User: The target is a YlbF family regulator from a Lachnospiraceae bacterium: MSSIQKSTEDLIESVKSGAAYRRYRKCEKALKKYPGLSEKLDKLRGDIYRLYDGSNSEELLENTEELQRMYQEMHKIPEVNAYLEAETELILQVRNIYRRLVGEVGIEPPDM

The starting design is a 70-residue minibinder: SSGLSLAGQLKLIHRRLSMRVASRRFIEGFTASKARIEARAARGLSEAETRRLLAEAVRELLRPFFEFLR

Modelled complex:
């Protein structure tokens, strides 16, 4: 095992033994009680990403209102709220690790 | 490489991670803006003025996401 491979495995174990990861996995399992719900959340995220492209003002507003309605309905399920909060914490942790790695080795793209 | 530089590829990875967090903030931000604008409208905005303000709020909420992801 290379020293990079060992260090990578140690980092992964540190993430998986952390509170953010454990909370995320607990919430993820709880969400699975609702068939199809995680797929709906993924679709909603993709639809937000596409809002900017090609929409006039009224179409943009109508699409946003539809996404808000869908989000509000899903958010009535307490497990959805807990999952989204836990996901945010874990993703920020992983993003910070990524940013430090590429910054320290000198390959981070410039901010634009 | 499909035409992306190394810098462009690294920016895509960062963008994908950031987008999962940003999506929630966008919807929550719109919900708050809509509540404020609709409360104001009940006191004297026309429907057309209300929808114009809502569309403007959406554009302002989207601008950081697309500037951030570029």
């Amino acid at each position: 095992m290379s020293s990079i491979q060992k260090s990578t495995e140690d980092l992964i174990e540190s993430v998986k033994s952390g509170a953010a990861y454990r909370r995320y996995r607990k919430c993820e399992k709880a969400l699975k009680k609702y068939p199809g719900l995680s797929e709906k959340l993924d679709k909603l995220r993709g639809d937000i990403y596409r809002l900017y492209d090609g929409s006039n003002s009224e179409e943009l507003l109508e699409n946003t209102e539809e996404l808000q309605r869908m989000y509000q309905e899903m958010h009535k399920i307490p497990e959805v709220n807990a999952y989204l909060e836990a996901e945010t914490e874990l993703i920020l942790q992983v993003r910070n690790i990524y940013r430090r790695l590429v910054g320290e080795v000198g390959i981070e793209p410039p901010d634009m | 490489s499909s035409g992306l530089s190394l810098a462009g590829q690294l920016k895509l990875i960062h963008r994908r991670l950031s987008m999962r967090v940003a999506s929630r903030r966008f919807i929550e931000g719109f919900t708050a803006s809509k509540a404020r604008i609709e409360a104001r409208a009940a006191r004297g905005l026309s429907e057309a003025e209300t929808r114009r303000l809502l569309a403007e709020a959406v554009r302002e909420l989207l601008r950081p996401f697309f500037e951030f992801l570029r």

Where does it sit?

Reply: Its two helices cover a mostly helical site. Helix 1 runs from target P109 and Y98 past I91 and I48 to Q68, while helix 2 lies along target Y49, Y52 and S57 to E65. All structures and effects on binding here are computed, not measured.

User: What does I27T do?

Reply: It is predicted to be severely damaging. I27, on helix 1, nestles among target I48, L67, Q68 and Y71. Smaller, polar threonine probably fills this largely hydrophobic pocket poorly, and no reliable complex emerges.

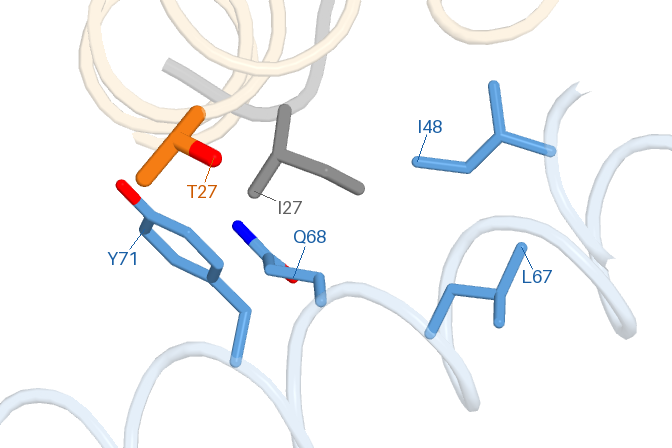
I27T overlaid on the earlier pose, with the old side chain gray, the new orange, and target I48, L67, Q68 and Y71 blue. Here and below, any dashes link polar atoms that lie close in one sampled model; the description keeps to bonds found in a majority of the models.

User: How about R20K, V21L and F30H?

Reply: Predicted binding is greatly reduced. On helix 1, R20 forms a salt bridge with target E87, V21 meets target T88, I91 and L92, and F30 covers the target helix around T64. The variant cannot be placed confidently, and no swap can be blamed individually.

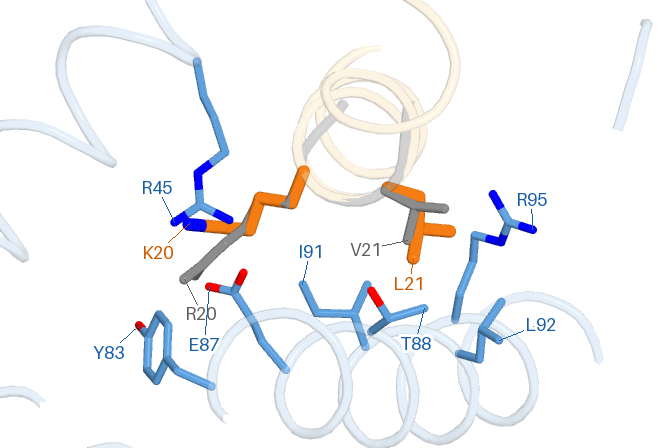
R20K and V21L near target E87, T88, I91 and L92.

User: And A55V?

Reply: Predicted binding is greatly improved, making this the working design. Alanine on helix 2 touches only target S57, whereas valine also reaches L61, plausibly burying more hydrophobic surface. Elsewhere, binder E28 gains target Y71 and binder F68 gains target L92 and R95, while binder L10 loses contacts, so the benefit may not be purely local.

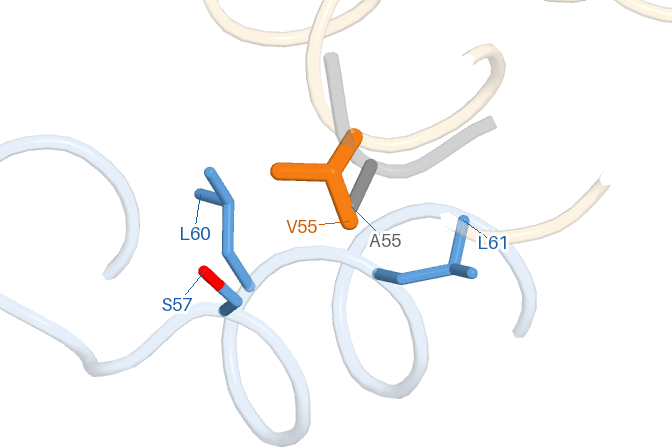
A55V beside target S57, L60 and L61.

User: What about L54K, F65L and F66R?

Reply: They are predicted to be tolerated, without gain, and are not kept. On helix 2, K54 retains target L61 and adds a salt bridge to E65. Binder position 65 shifts from target I48 to Y52, which arginine at 66 touches just as phenylalanine does.

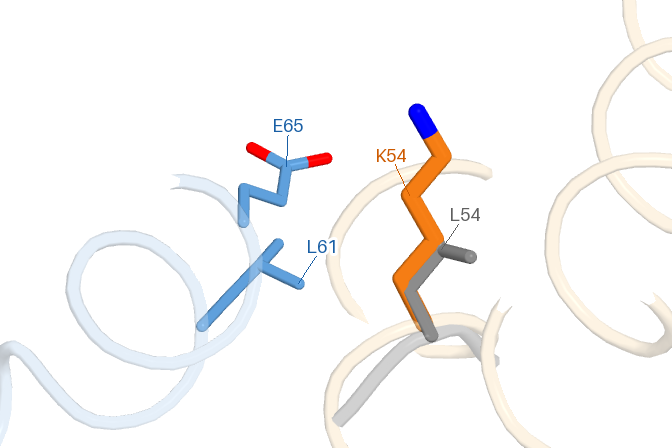
L54K with target L61 and E65.

User: What happens with T31H?

Reply: Predicted binding is sharply reduced. T31, on helix 1, hydrogen-bonds to target Q68. A bulky ring may not fit where the small hydroxyl does, though there is no dependable pose to confirm this.

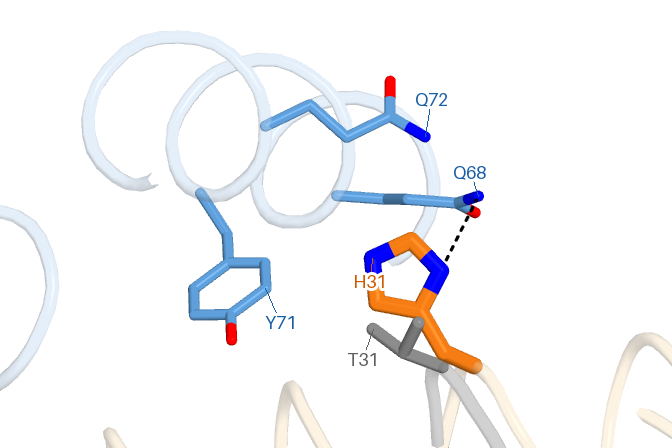
T31H near target Q68, Y71 and Q72.

User: And K11P, S23E and F66W?

Reply: The set is predicted to be highly damaging, leaving the binder's placement uncertain. In the working design, K11 touches target P109 and M112, S23 target R45, and F66 target Y52. Proline could disrupt helix 1, but either larger side chain might also crowd the interface.

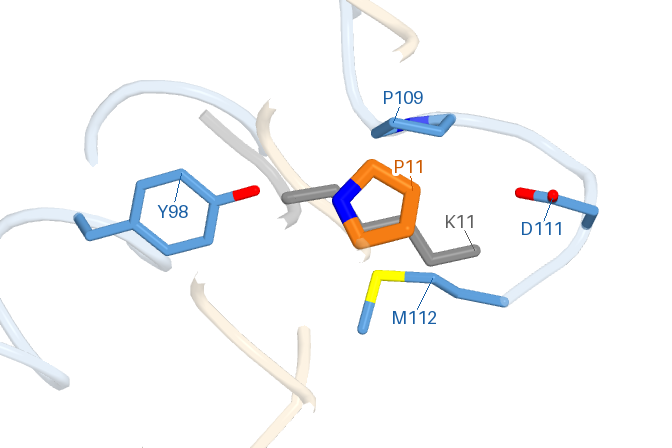
K11P overlaid on the earlier pose, near target Y98, P109 and M112.

User: How do R20S, E28V and L54V fare?

Reply: Predicted binding is greatly reduced, with no trustworthy pose. Serine cannot reproduce R20's salt bridge to target E87, nor valine E28's hydrogen bond to target Y71. Shortening L54 may also loosen its contact with target L61.

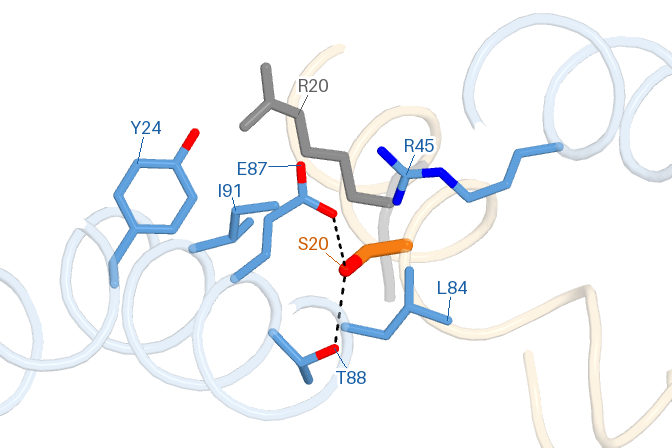
R20S near target R45, E87 and I91.

User: What about S23D, E28D and L62F?

Reply: These are predicted to be very damaging too, and yield no convincing complex. Binder D23 puts a charge beside target R45, binder D28 may fall short of target Y71, and binder F62 adds bulk where leucine only grazes target L51 and L60. Any could be responsible.

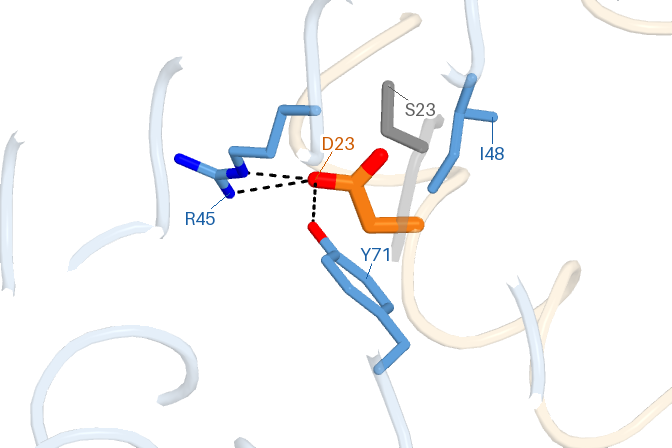
S23D near target R45, I48 and Y71.

User: And M19F?

Reply: Predicted binding is essentially unchanged, so methionine stays. On helix 1, the ring keeps target Y49 and adds R45, but that extra contact brings no evident benefit.

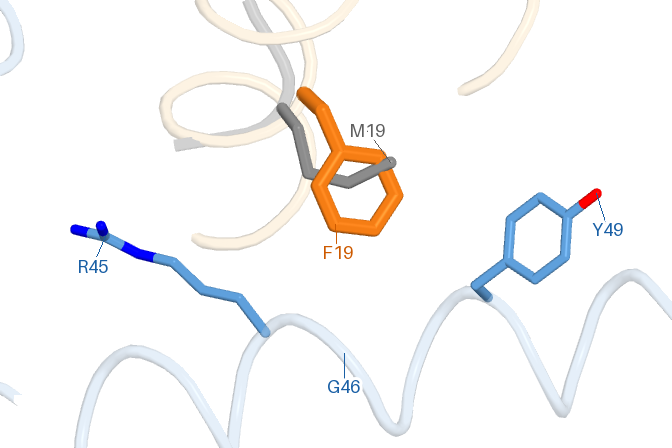
M19F beside target R45 and Y49.

User: What do L12A, M19L and V58I do?

Reply: Together they are predicted to be advantageous, and all enter the working design. On helix 2, I58 keeps target L60 and T64 and adds L61, which binder V55 relinquishes. Binder L19 retains target Y49 and gains R45, while position 12 makes no lasting contact either way. Fuller hydrophobic packing is plausible, but no swap is isolated.

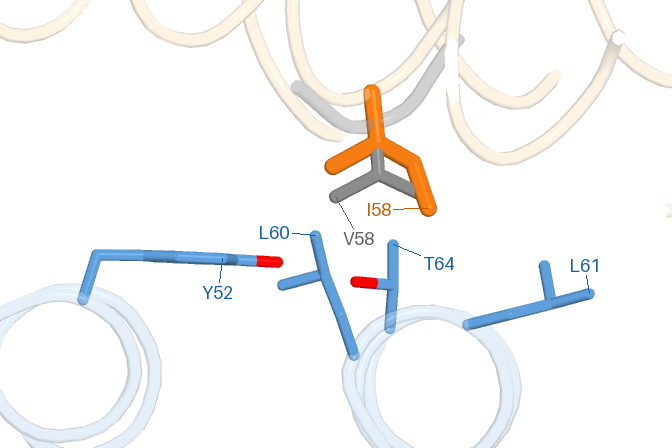
V58I among target L60, L61 and T64.

User: How about L19I, I58V and R70Q?

Reply: Predicted binding is reduced. Binder I19 keeps leucine's partners, but V58 loses target L61. At the binder's tail, R70's backbone hydrogen bond to target R99 gives way to a glancing contact. Either loss could matter.

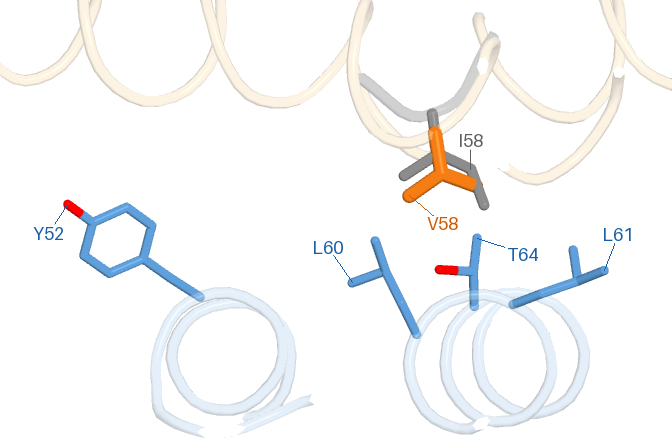
I58V near target Y52, L60, L61 and T64.

User: And L54K, P64E and F66R?

Reply: Predicted binding is improved, and the working design takes all three. Binder K54 keeps target L61 and pairs with E65, while binder R66 stays against target Y52. Binder E64 has no steady partner, though replacing proline may stabilize helix 2. L54K and F66R bring no gain in the earlier variant, which hints at P64E, but the backgrounds differ.

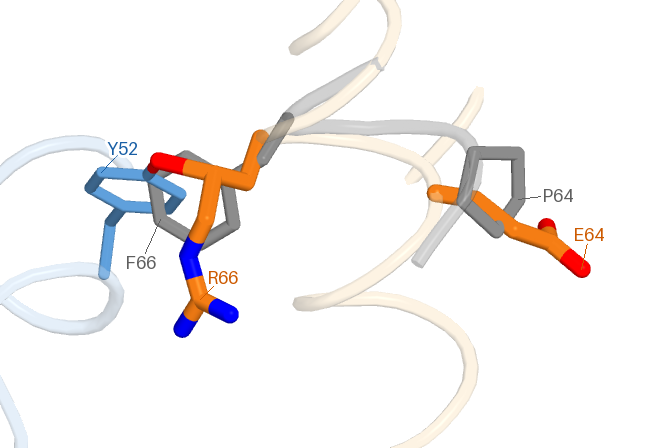
F66R and P64E with target Y52.

User: What happens with R20M, E28F and R59N?

Reply: They are predicted to be strongly damaging. Binder M20 keeps target I91 but forfeits the E87 salt bridge. Binder F28 trades the hydrogen bond to target Y71 for contact with H75, and binder N59 loses target S57 and L60. New nonpolar contacts apparently cannot replace these polar links.

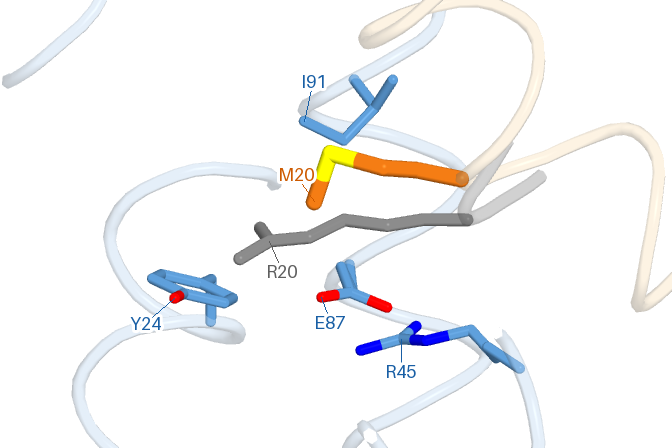
R20M near target R45, E87 and I91.

User: And F65L alone?

Reply: It is predicted to be tolerated, with no advantage, so F65 stays. The ring rests against target I48 and Y49, whereas leucine merely brushes I48, suggesting that this packing contributes little.

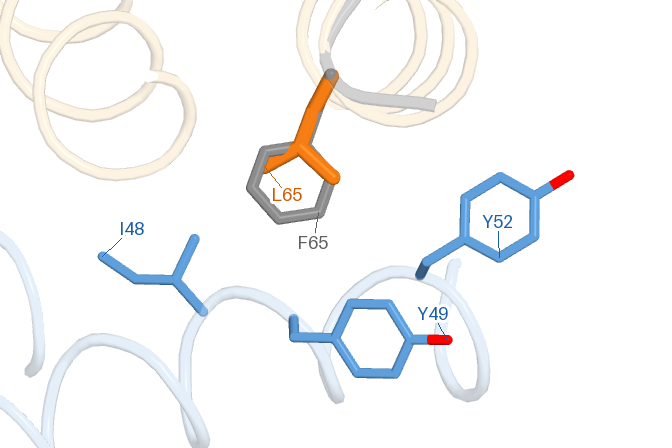
F65L beside target I48, Y49 and Y52.

User: What about R25L, E28Y and R66E?

Reply: This variant has reduced predicted binding. Binder L25 loses a faint contact with target L92, binder Y28 hydrogen-bonds to target H75 instead of Y71, and binder E66 still meets target Y52. Losing Y71 may matter, as may removing positive charge near an acidic site.

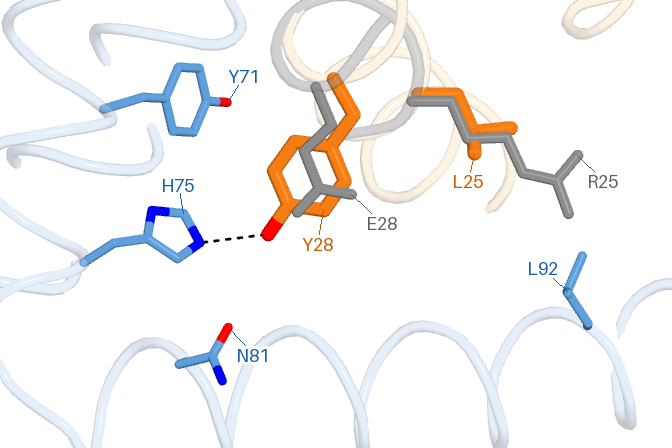
E28Y and R25L near target Y71, H75 and L92.

User: How do A7S, I58V and F65Y fare?

Reply: Predicted binding is about unchanged, and none is kept. Binder S7 loosens contact with target P109, and V58 again loses target L61. Binder Y65 preserves the ring's packing and adds a hydrogen bond to target Y49's backbone. That may compensate, or isoleucine at 58 may matter only modestly.

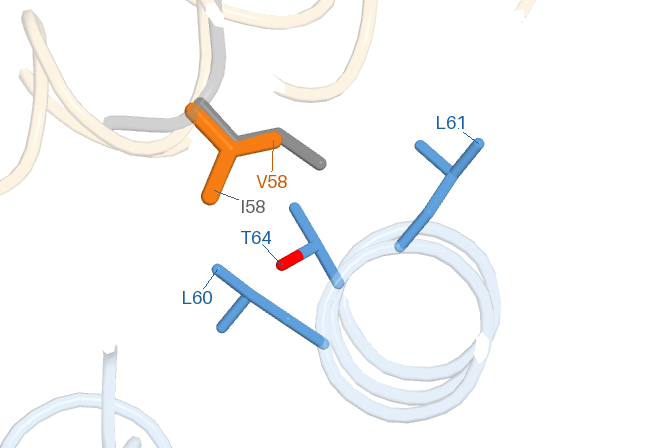
I58V beside target L60, L61 and T64.

User: And R20I, S23M and F30Q?

Reply: The combination is predicted to be severely damaging. Binder I20 touches target E87 without a salt bridge, and binder Q30 keeps target T64 and Q68 but loses E65. Binder M23 reaches beyond target R45 to L44, I48 and L84, yet binder H14 and E28 lose hydrogen bonds. The added bulk may displace helix 1.

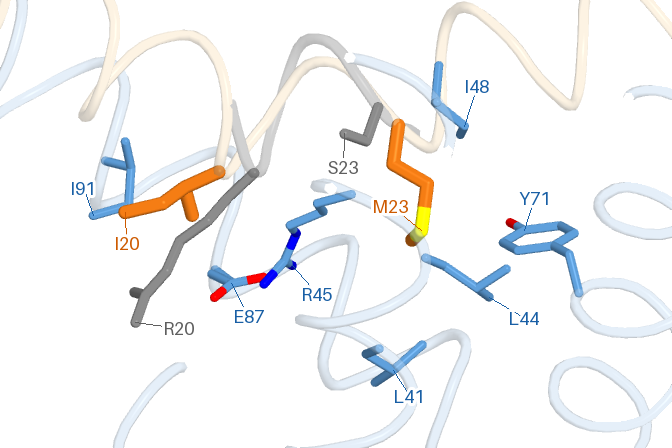
R20I and S23M among target L44, R45, I48, E87 and I91.

User: Which design comes out best?

Reply: The one carrying L12A, M19L, L54K, A55V, V58I, P64E and F66R, with a confidently modelled interface and predicted binding far above the start: SSGLSLAGQLKAIHRRLSLRVASRRFIEGFTASKARIEARAARGLSEAETRRLKVEAIRELLREFREFLR

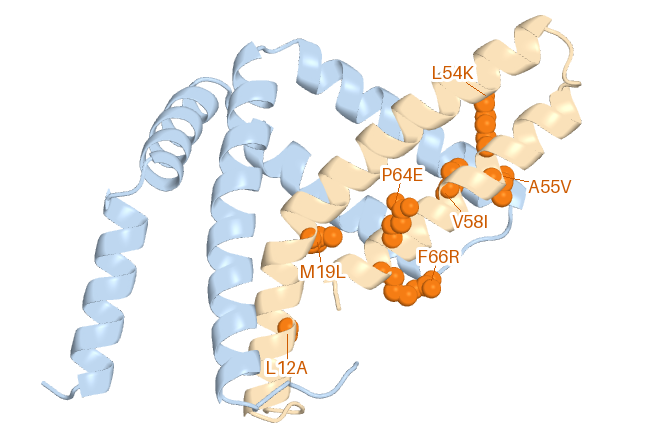
The final complex, with the target pale blue, the binder pale orange and changed side chains as orange spheres.

User: What does this target want from a binder?

Reply: On helix 1, the predictions favor hydrophobic I27 in the target's I48, L67 and Y71 pocket, and small, polar T31 at target Q68. Combined swaps suggest keeping positive R20 for target E87, E28 as a hydrogen-bond partner for target Y71, and aromatic F30 over target T64.

On helix 2, they favor branched hydrophobic residues by the target's S57 to T64 stretch: clearly V55, more tentatively I58. Lysine at 54, facing target E65, and glutamate replacing proline at 64 have support only in combination. Binder positions 19 and 65 accept some hydrophobic variety.

They disfavor threonine at 27 and histidine at 31. Less certainly, avoid proline within helix 1, enlarging S23, or trading polar links for extra packing.